# Nanobody variants against a Pirellulaceae BON domain-containing protein

The target is a BON domain-containing protein from Pirellulaceae.

Target sequence: MTTIEIQNRDQRLRDKIDGVLRFDNQLAPYADQLNVTIESSRIVVDGNLPTPSLVDELIPAIRRAGVLSQVCNNVAVAQ

Starting nanobody (VHH), numbered sequentially along the chain: AVQLQASGGGFVQPGGSLRLSCAASGFTFSGYTMGWFRQAPGKEREFVSAISKLGWYAYYADSVKGRFTISRDNSKNTVYLQMNSLRAEDTATYYCAAPNPSSRAGMDPDNYDYWGQGTQVTVSS

All structures and outcomes below come from computational prediction, and none is measured in an experiment.

## 1. S103R

The CDR3 mutation S103R leaves predicted affinity essentially unchanged. Serine and arginine both hydrogen-bond to target R22 through their backbone, which may explain why the side chain matters little here. The starting nanobody remains the parent sequence.

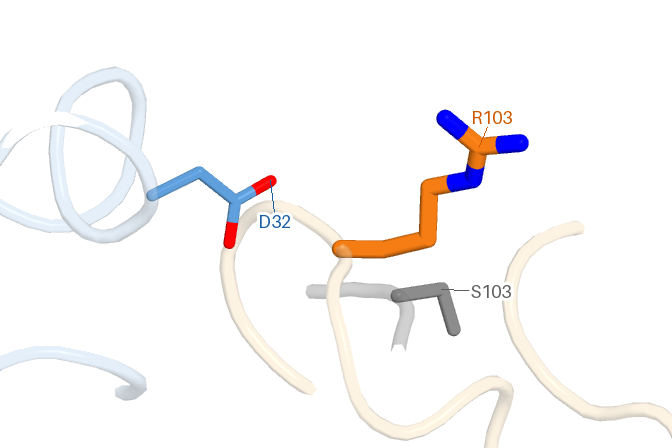
S103R near target D32, with the old side chain in gray, the new one in orange and target residues in blue. These views use one predicted model apiece and draw its polar contacts as dashes; some don't hold up in repeat predictions, and the text doesn't count them.

## 2. W56E/Y59V/G106V

With W56E/Y59V/G106V, computed binding goes down sharply. In the parent sequence, W56 lies against target R12, D15 and K16, Y59 rests on target F23, and G106 grazes target R22 and F23. The variant cannot be placed reliably on the target, and this design alone does not separate the three effects.

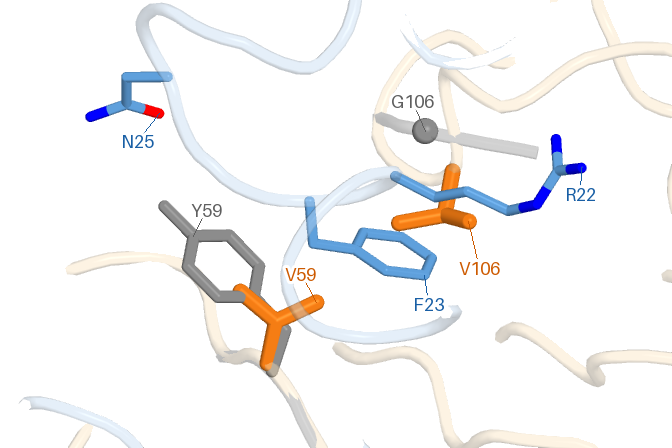
Y59V and G106V overlaid on the parent pose, with target R22, F23 and N25.

## 3. S52D/G55A/S103G

S52D/G55A/S103G is computed to be unfavorable. The binder shifts, losing the hydrogen bonds from CDR2 positions 52–55 to target D15 and from position 103 to target R22. New contacts, including a salt bridge from binder R104 to target D18, do not compensate. Repulsion between the new aspartate and target D15 is a plausible cause, although S52D is not tested alone.

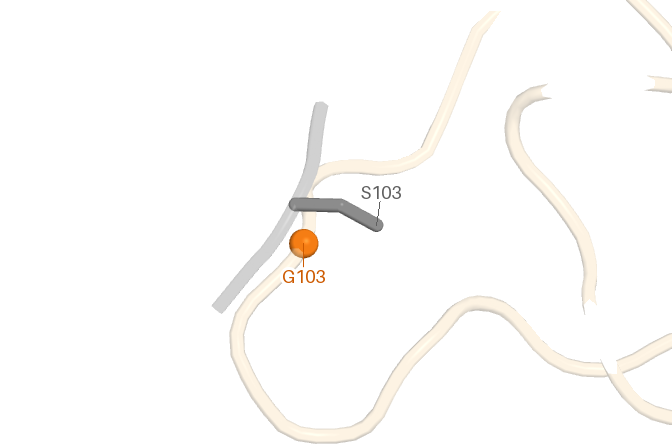
S103G, with the parent binder overlaid on the new pose.

## 4. L54S

Predicted affinity decreases greatly with L54S. This CDR2 leucine packs against target Q11 and D15 while its backbone hydrogen-bonds to D15. Serine yields no dependable binding geometry, suggesting that a sizable nonpolar side chain helps seat the loop on the target helix.

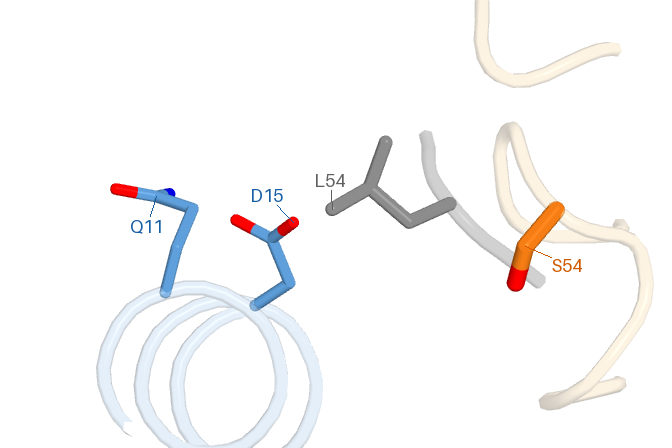
L54S beside target Q11 and D15.

## 5. K53E/L54N/W56Y

K53E/L54N/W56Y is computed to be strongly unfavorable. All three original CDR2 residues make backbone hydrogen bonds to target D15, and the variant has no well-defined pose. Added negative charge near that aspartate and poorer packing at binder positions 54 and 56 could each contribute.

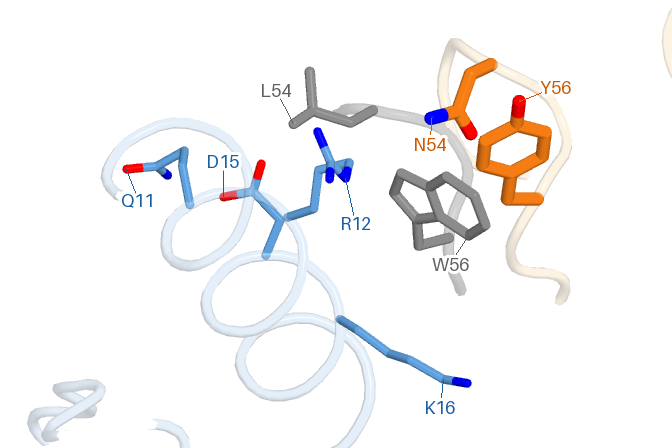
W56Y and L54N with target Q11, R12, D15 and K16.

## 6. W56I

Computed binding goes down steeply with W56I. Tryptophan covers target R12, D15 and K16, whereas the isoleucine variant has no reliable placement. Hydrophobicity alone is apparently insufficient: isoleucine branches next to the backbone and may disturb the loop shape that binds target D15.

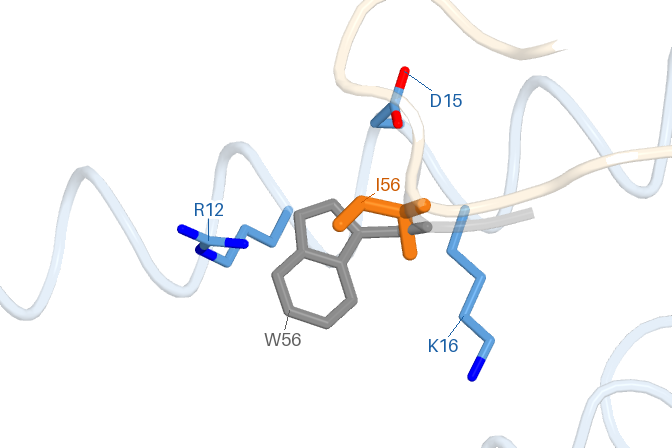
W56I with target R12, D15 and K16.

## 7. L54F/W56S/N100L

For L54F/W56S/N100L, predicted affinity decreases. Binder F54 keeps the leucine's contacts, while S56 keeps the tryptophan's and adds hydrogen bonds to target D15 and the target R12 backbone. CDR3 position 100 makes no persistent contact before or after. The contacts do not explain the decline, but extra hydrogen bonds clearly do not guarantee a gain.

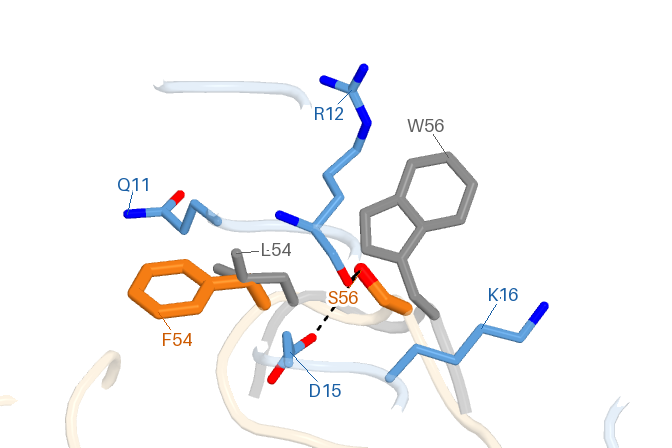
W56S and L54F alongside target Q11, R12, D15 and K16.

## 8. G106V

On its own, G106V is computed to be highly unfavorable. The CDR3 glycine only brushes target R22 and F23, yet valine leaves the complex poorly defined. The site probably lacks room for a side chain or needs glycine's backbone flexibility. This mutation could by itself account for design 2.

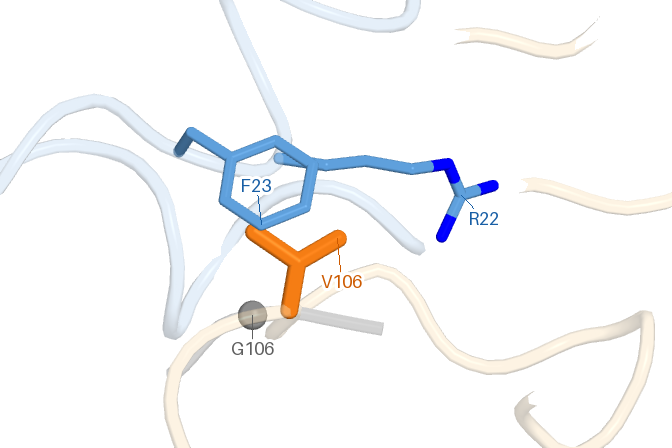
G106V superimposed on the parent pose, near target R22 and F23.

## 9. Y57R/R104F/A105E

Predicted affinity decreases sharply for Y57R/R104F/A105E. In the parent sequence, CDR2 Y57 lies across target K16, G19, V20 and F23. In CDR3, R104 hydrogen-bonds to the backbone of target P29, and A105 lightly touches target R22 and F23. No credible pose emerges for the variant. Arginine may suit the tyrosine's largely nonpolar site poorly, but any of the mutations could be responsible.

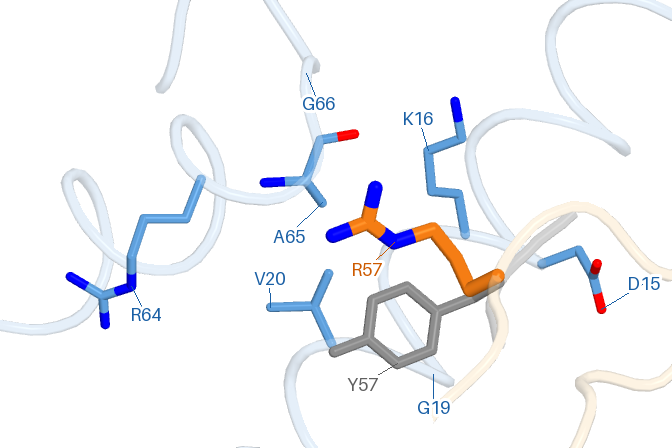
Y57R overlaid on the parent pose, with target D15, K16, G19, V20, R64, A65 and G66.

## 10. G106Y

With G106Y, computed binding goes down by a wide margin. Glycine's glancing contact with target R22 and F23 gives way to an uncertain pose. An aromatic ring fares as poorly as valine, supporting the inference that this position must stay small or flexible.

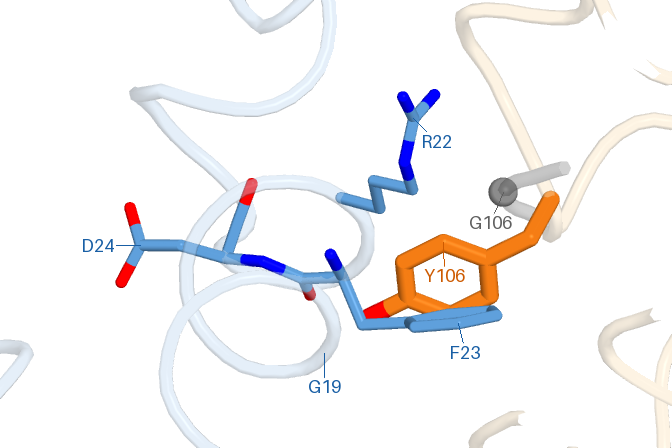
G106Y superimposed on the parent pose, among target G19, R22, F23 and D24.

## 11. W56M

Predicted affinity increases with W56M. Methionine preserves both the packing against target R12, D15 and K16 and the backbone hydrogen bond to D15, so these contacts do not explain the gain. Its flexible, unbranched chain may fit the aliphatic parts of those residues more comfortably. The W56M design becomes the parent sequence.

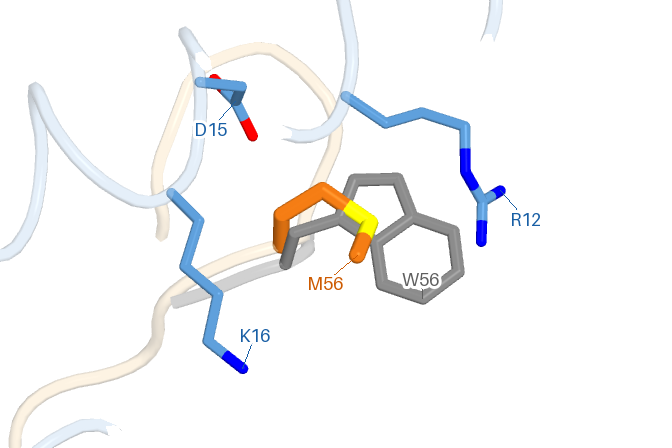
W56M against target R12, D15 and K16.

## 12. Y57M

Y57M is computed to be unfavorable relative to the new parent sequence. Tyrosine rests on target G19, V20 and F23, whereas methionine turns to target K16 and A65. Binder Y59 gains hydrogen bonds to the backbone of target G19 and V20, but these apparently cannot replace the ring's packing.

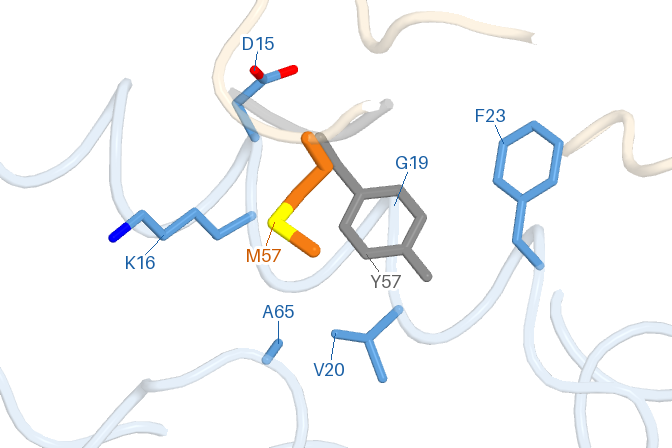
Y57M with target D15, K16, G19, V20, F23 and A65.

## 13. Y57W

Computed binding goes down drastically with Y57W, and the binder's position becomes uncertain. Aromatic character is therefore not enough. The larger indole may not fit the surface that tyrosine occupies over target G19, V20 and F23.

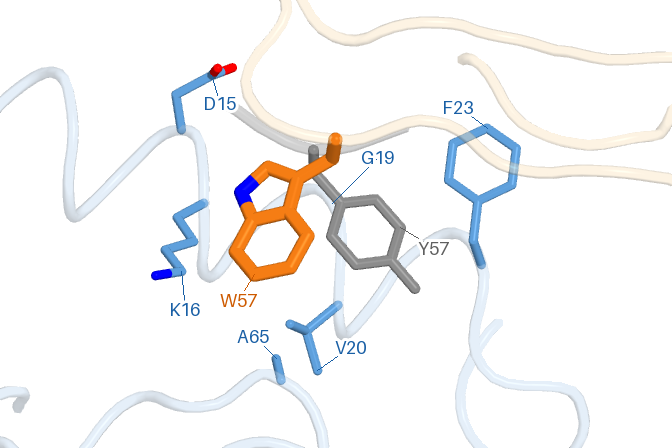
Y57W with target D15, K16, G19, V20, F23 and A65.

## 14. M56E/Y57N/S103N

With M56E/Y57N/S103N, predicted affinity decreases. Binder E56 and N103 make no lasting contact, and N57 packs only against target K16. The pose moves, breaking the hydrogen bonds from binder S52 and K53 to target D15. A carboxylate near that aspartate and the missing tyrosine ring are both plausible causes.

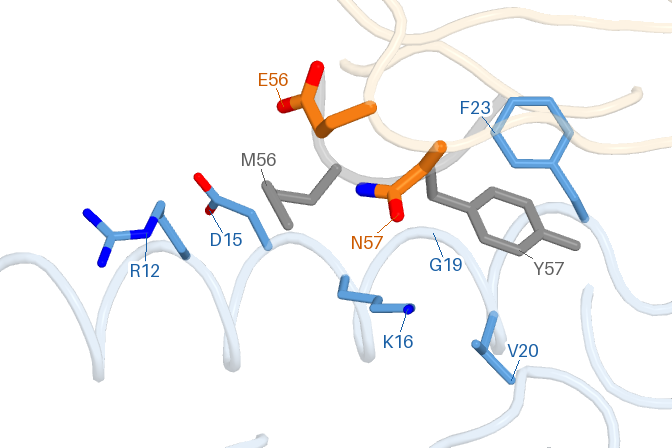
Y57N and M56E near target R12, D15, K16, G19, V20 and F23.

## 15. L54G

L54G is computed to be very unfavorable. Glycine loses the contacts with target Q11 and D15, and binder S52, K53 and G55 also release that aspartate. The displaced binder pairs its R104 with target D18, as in designs 3 and 14, again without making up the loss. Like L54S, this result points to leucine as an anchor for CDR2.

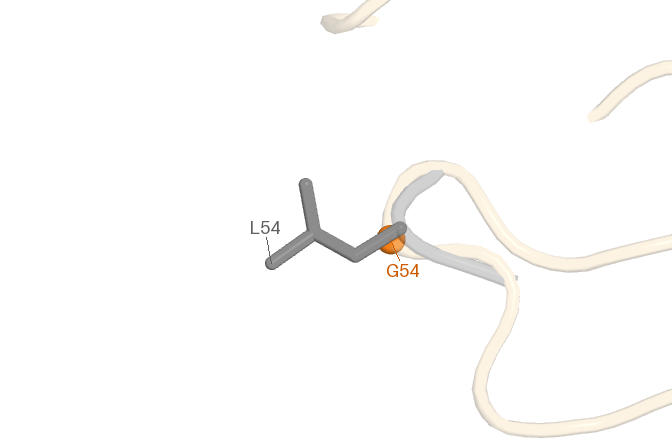
L54G, with the parent binder superimposed on the new pose.

## 16. N100R/S103R/M107T

Computed binding goes up with N100R/S103R/M107T. The CDR3 contacts offer little explanation: position 100 still has no steady partner, position 103 still grazes target R22 and D32, and position 107 keeps a light touch on target F23 while losing one on N25. S103R is neutral in design 1, but the background differs, so no single mutation can be credited. All three join W56M in the parent sequence.

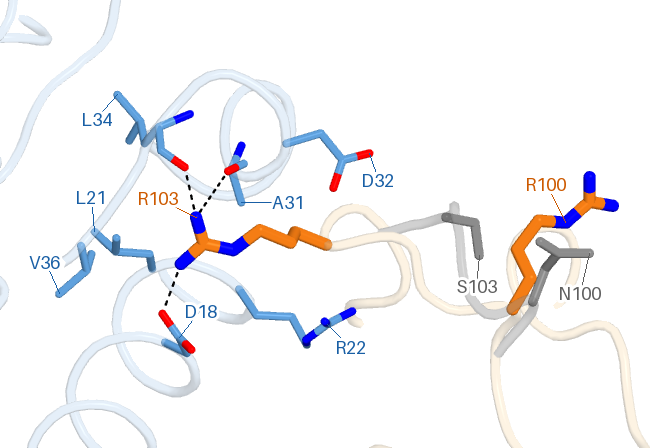
S103R and N100R, with the parent binder overlaid on the new pose, near target D18, L21, R22, A31, D32, L34 and V36.

## 17. P99L

P99L is computed to be favorable. The CDR3 proline has no stable target contact, whereas leucine packs against target R22. The backbones of binder R100 and P101 gain hydrogen bonds to that arginine, and binder L54 now also reaches target R12, while binder R104 loses a backbone hydrogen bond to target D32. Removing proline's constraint may let the loop close around target R22. The mutation is retained.

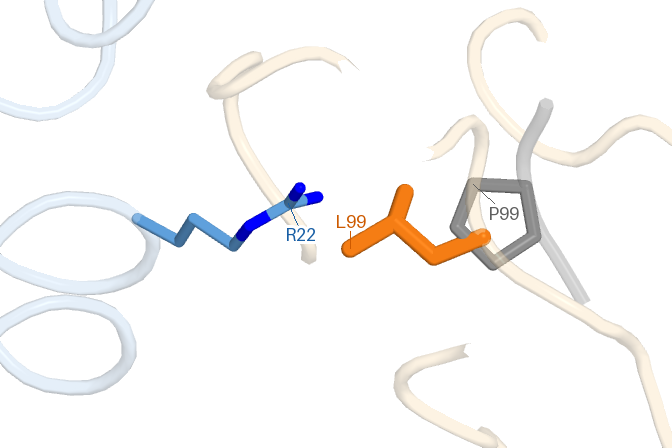
P99L beside target R22.

## Best design and interface requirements

The best design is W56M/P99L/N100R/S103R/M107T, with a confidently modelled interface and much higher predicted affinity than the starting nanobody.

Its sequence is: AVQLQASGGGFVQPGGSLRLSCAASGFTFSGYTMGWFRQAPGKEREFVSAISKLGMYAYYADSVKGRFTISRDNSKNTVYLQMNSLRAEDTATYYCAALRPSRRAGTDPDNYDYWGQGTQVTVSS

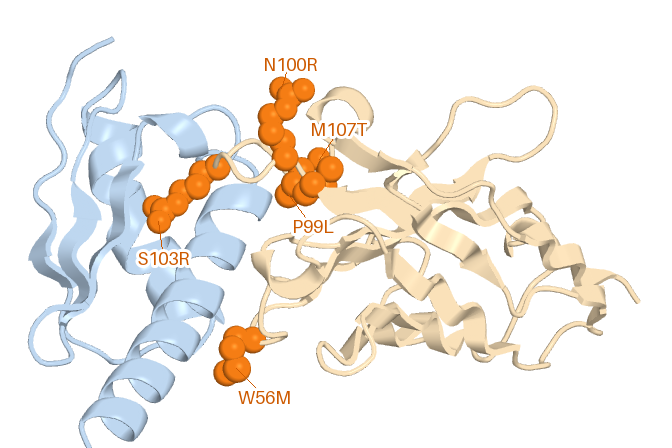
The whole final complex, with the target in pale blue, the binder in pale orange and side chains that differ from the start as orange spheres.

The predictions favor a binder that grips one target helix at D15, R22 and F23. Target D15 takes hydrogen bonds from binder S52 and the backbone of residues 53–56. That CDR2 loop does best with a substantial nonpolar residue such as leucine at 54, flexible methionine at 56 and tyrosine at 57. Target F23 is surrounded by small and aromatic side chains from binder T33, F47, A50, Y57, Y59 and T107.

Target R22 packs against binder L99 and hydrogen-bonds with the CDR3 backbone at 100–102 and 106. In the final model, binder R103 and R104 also form salt bridges with target D18 and D32, respectively. Positive charge therefore appears to suit these positions, although no design isolates the benefit.

The predictions disfavor serine or glycine at binder position 54, isoleucine at 56, the tested replacements of Y57 and bulky substitutes for G106. Acidic residues in CDR2 near target D15 also look best avoided, though that evidence comes only from combined mutations.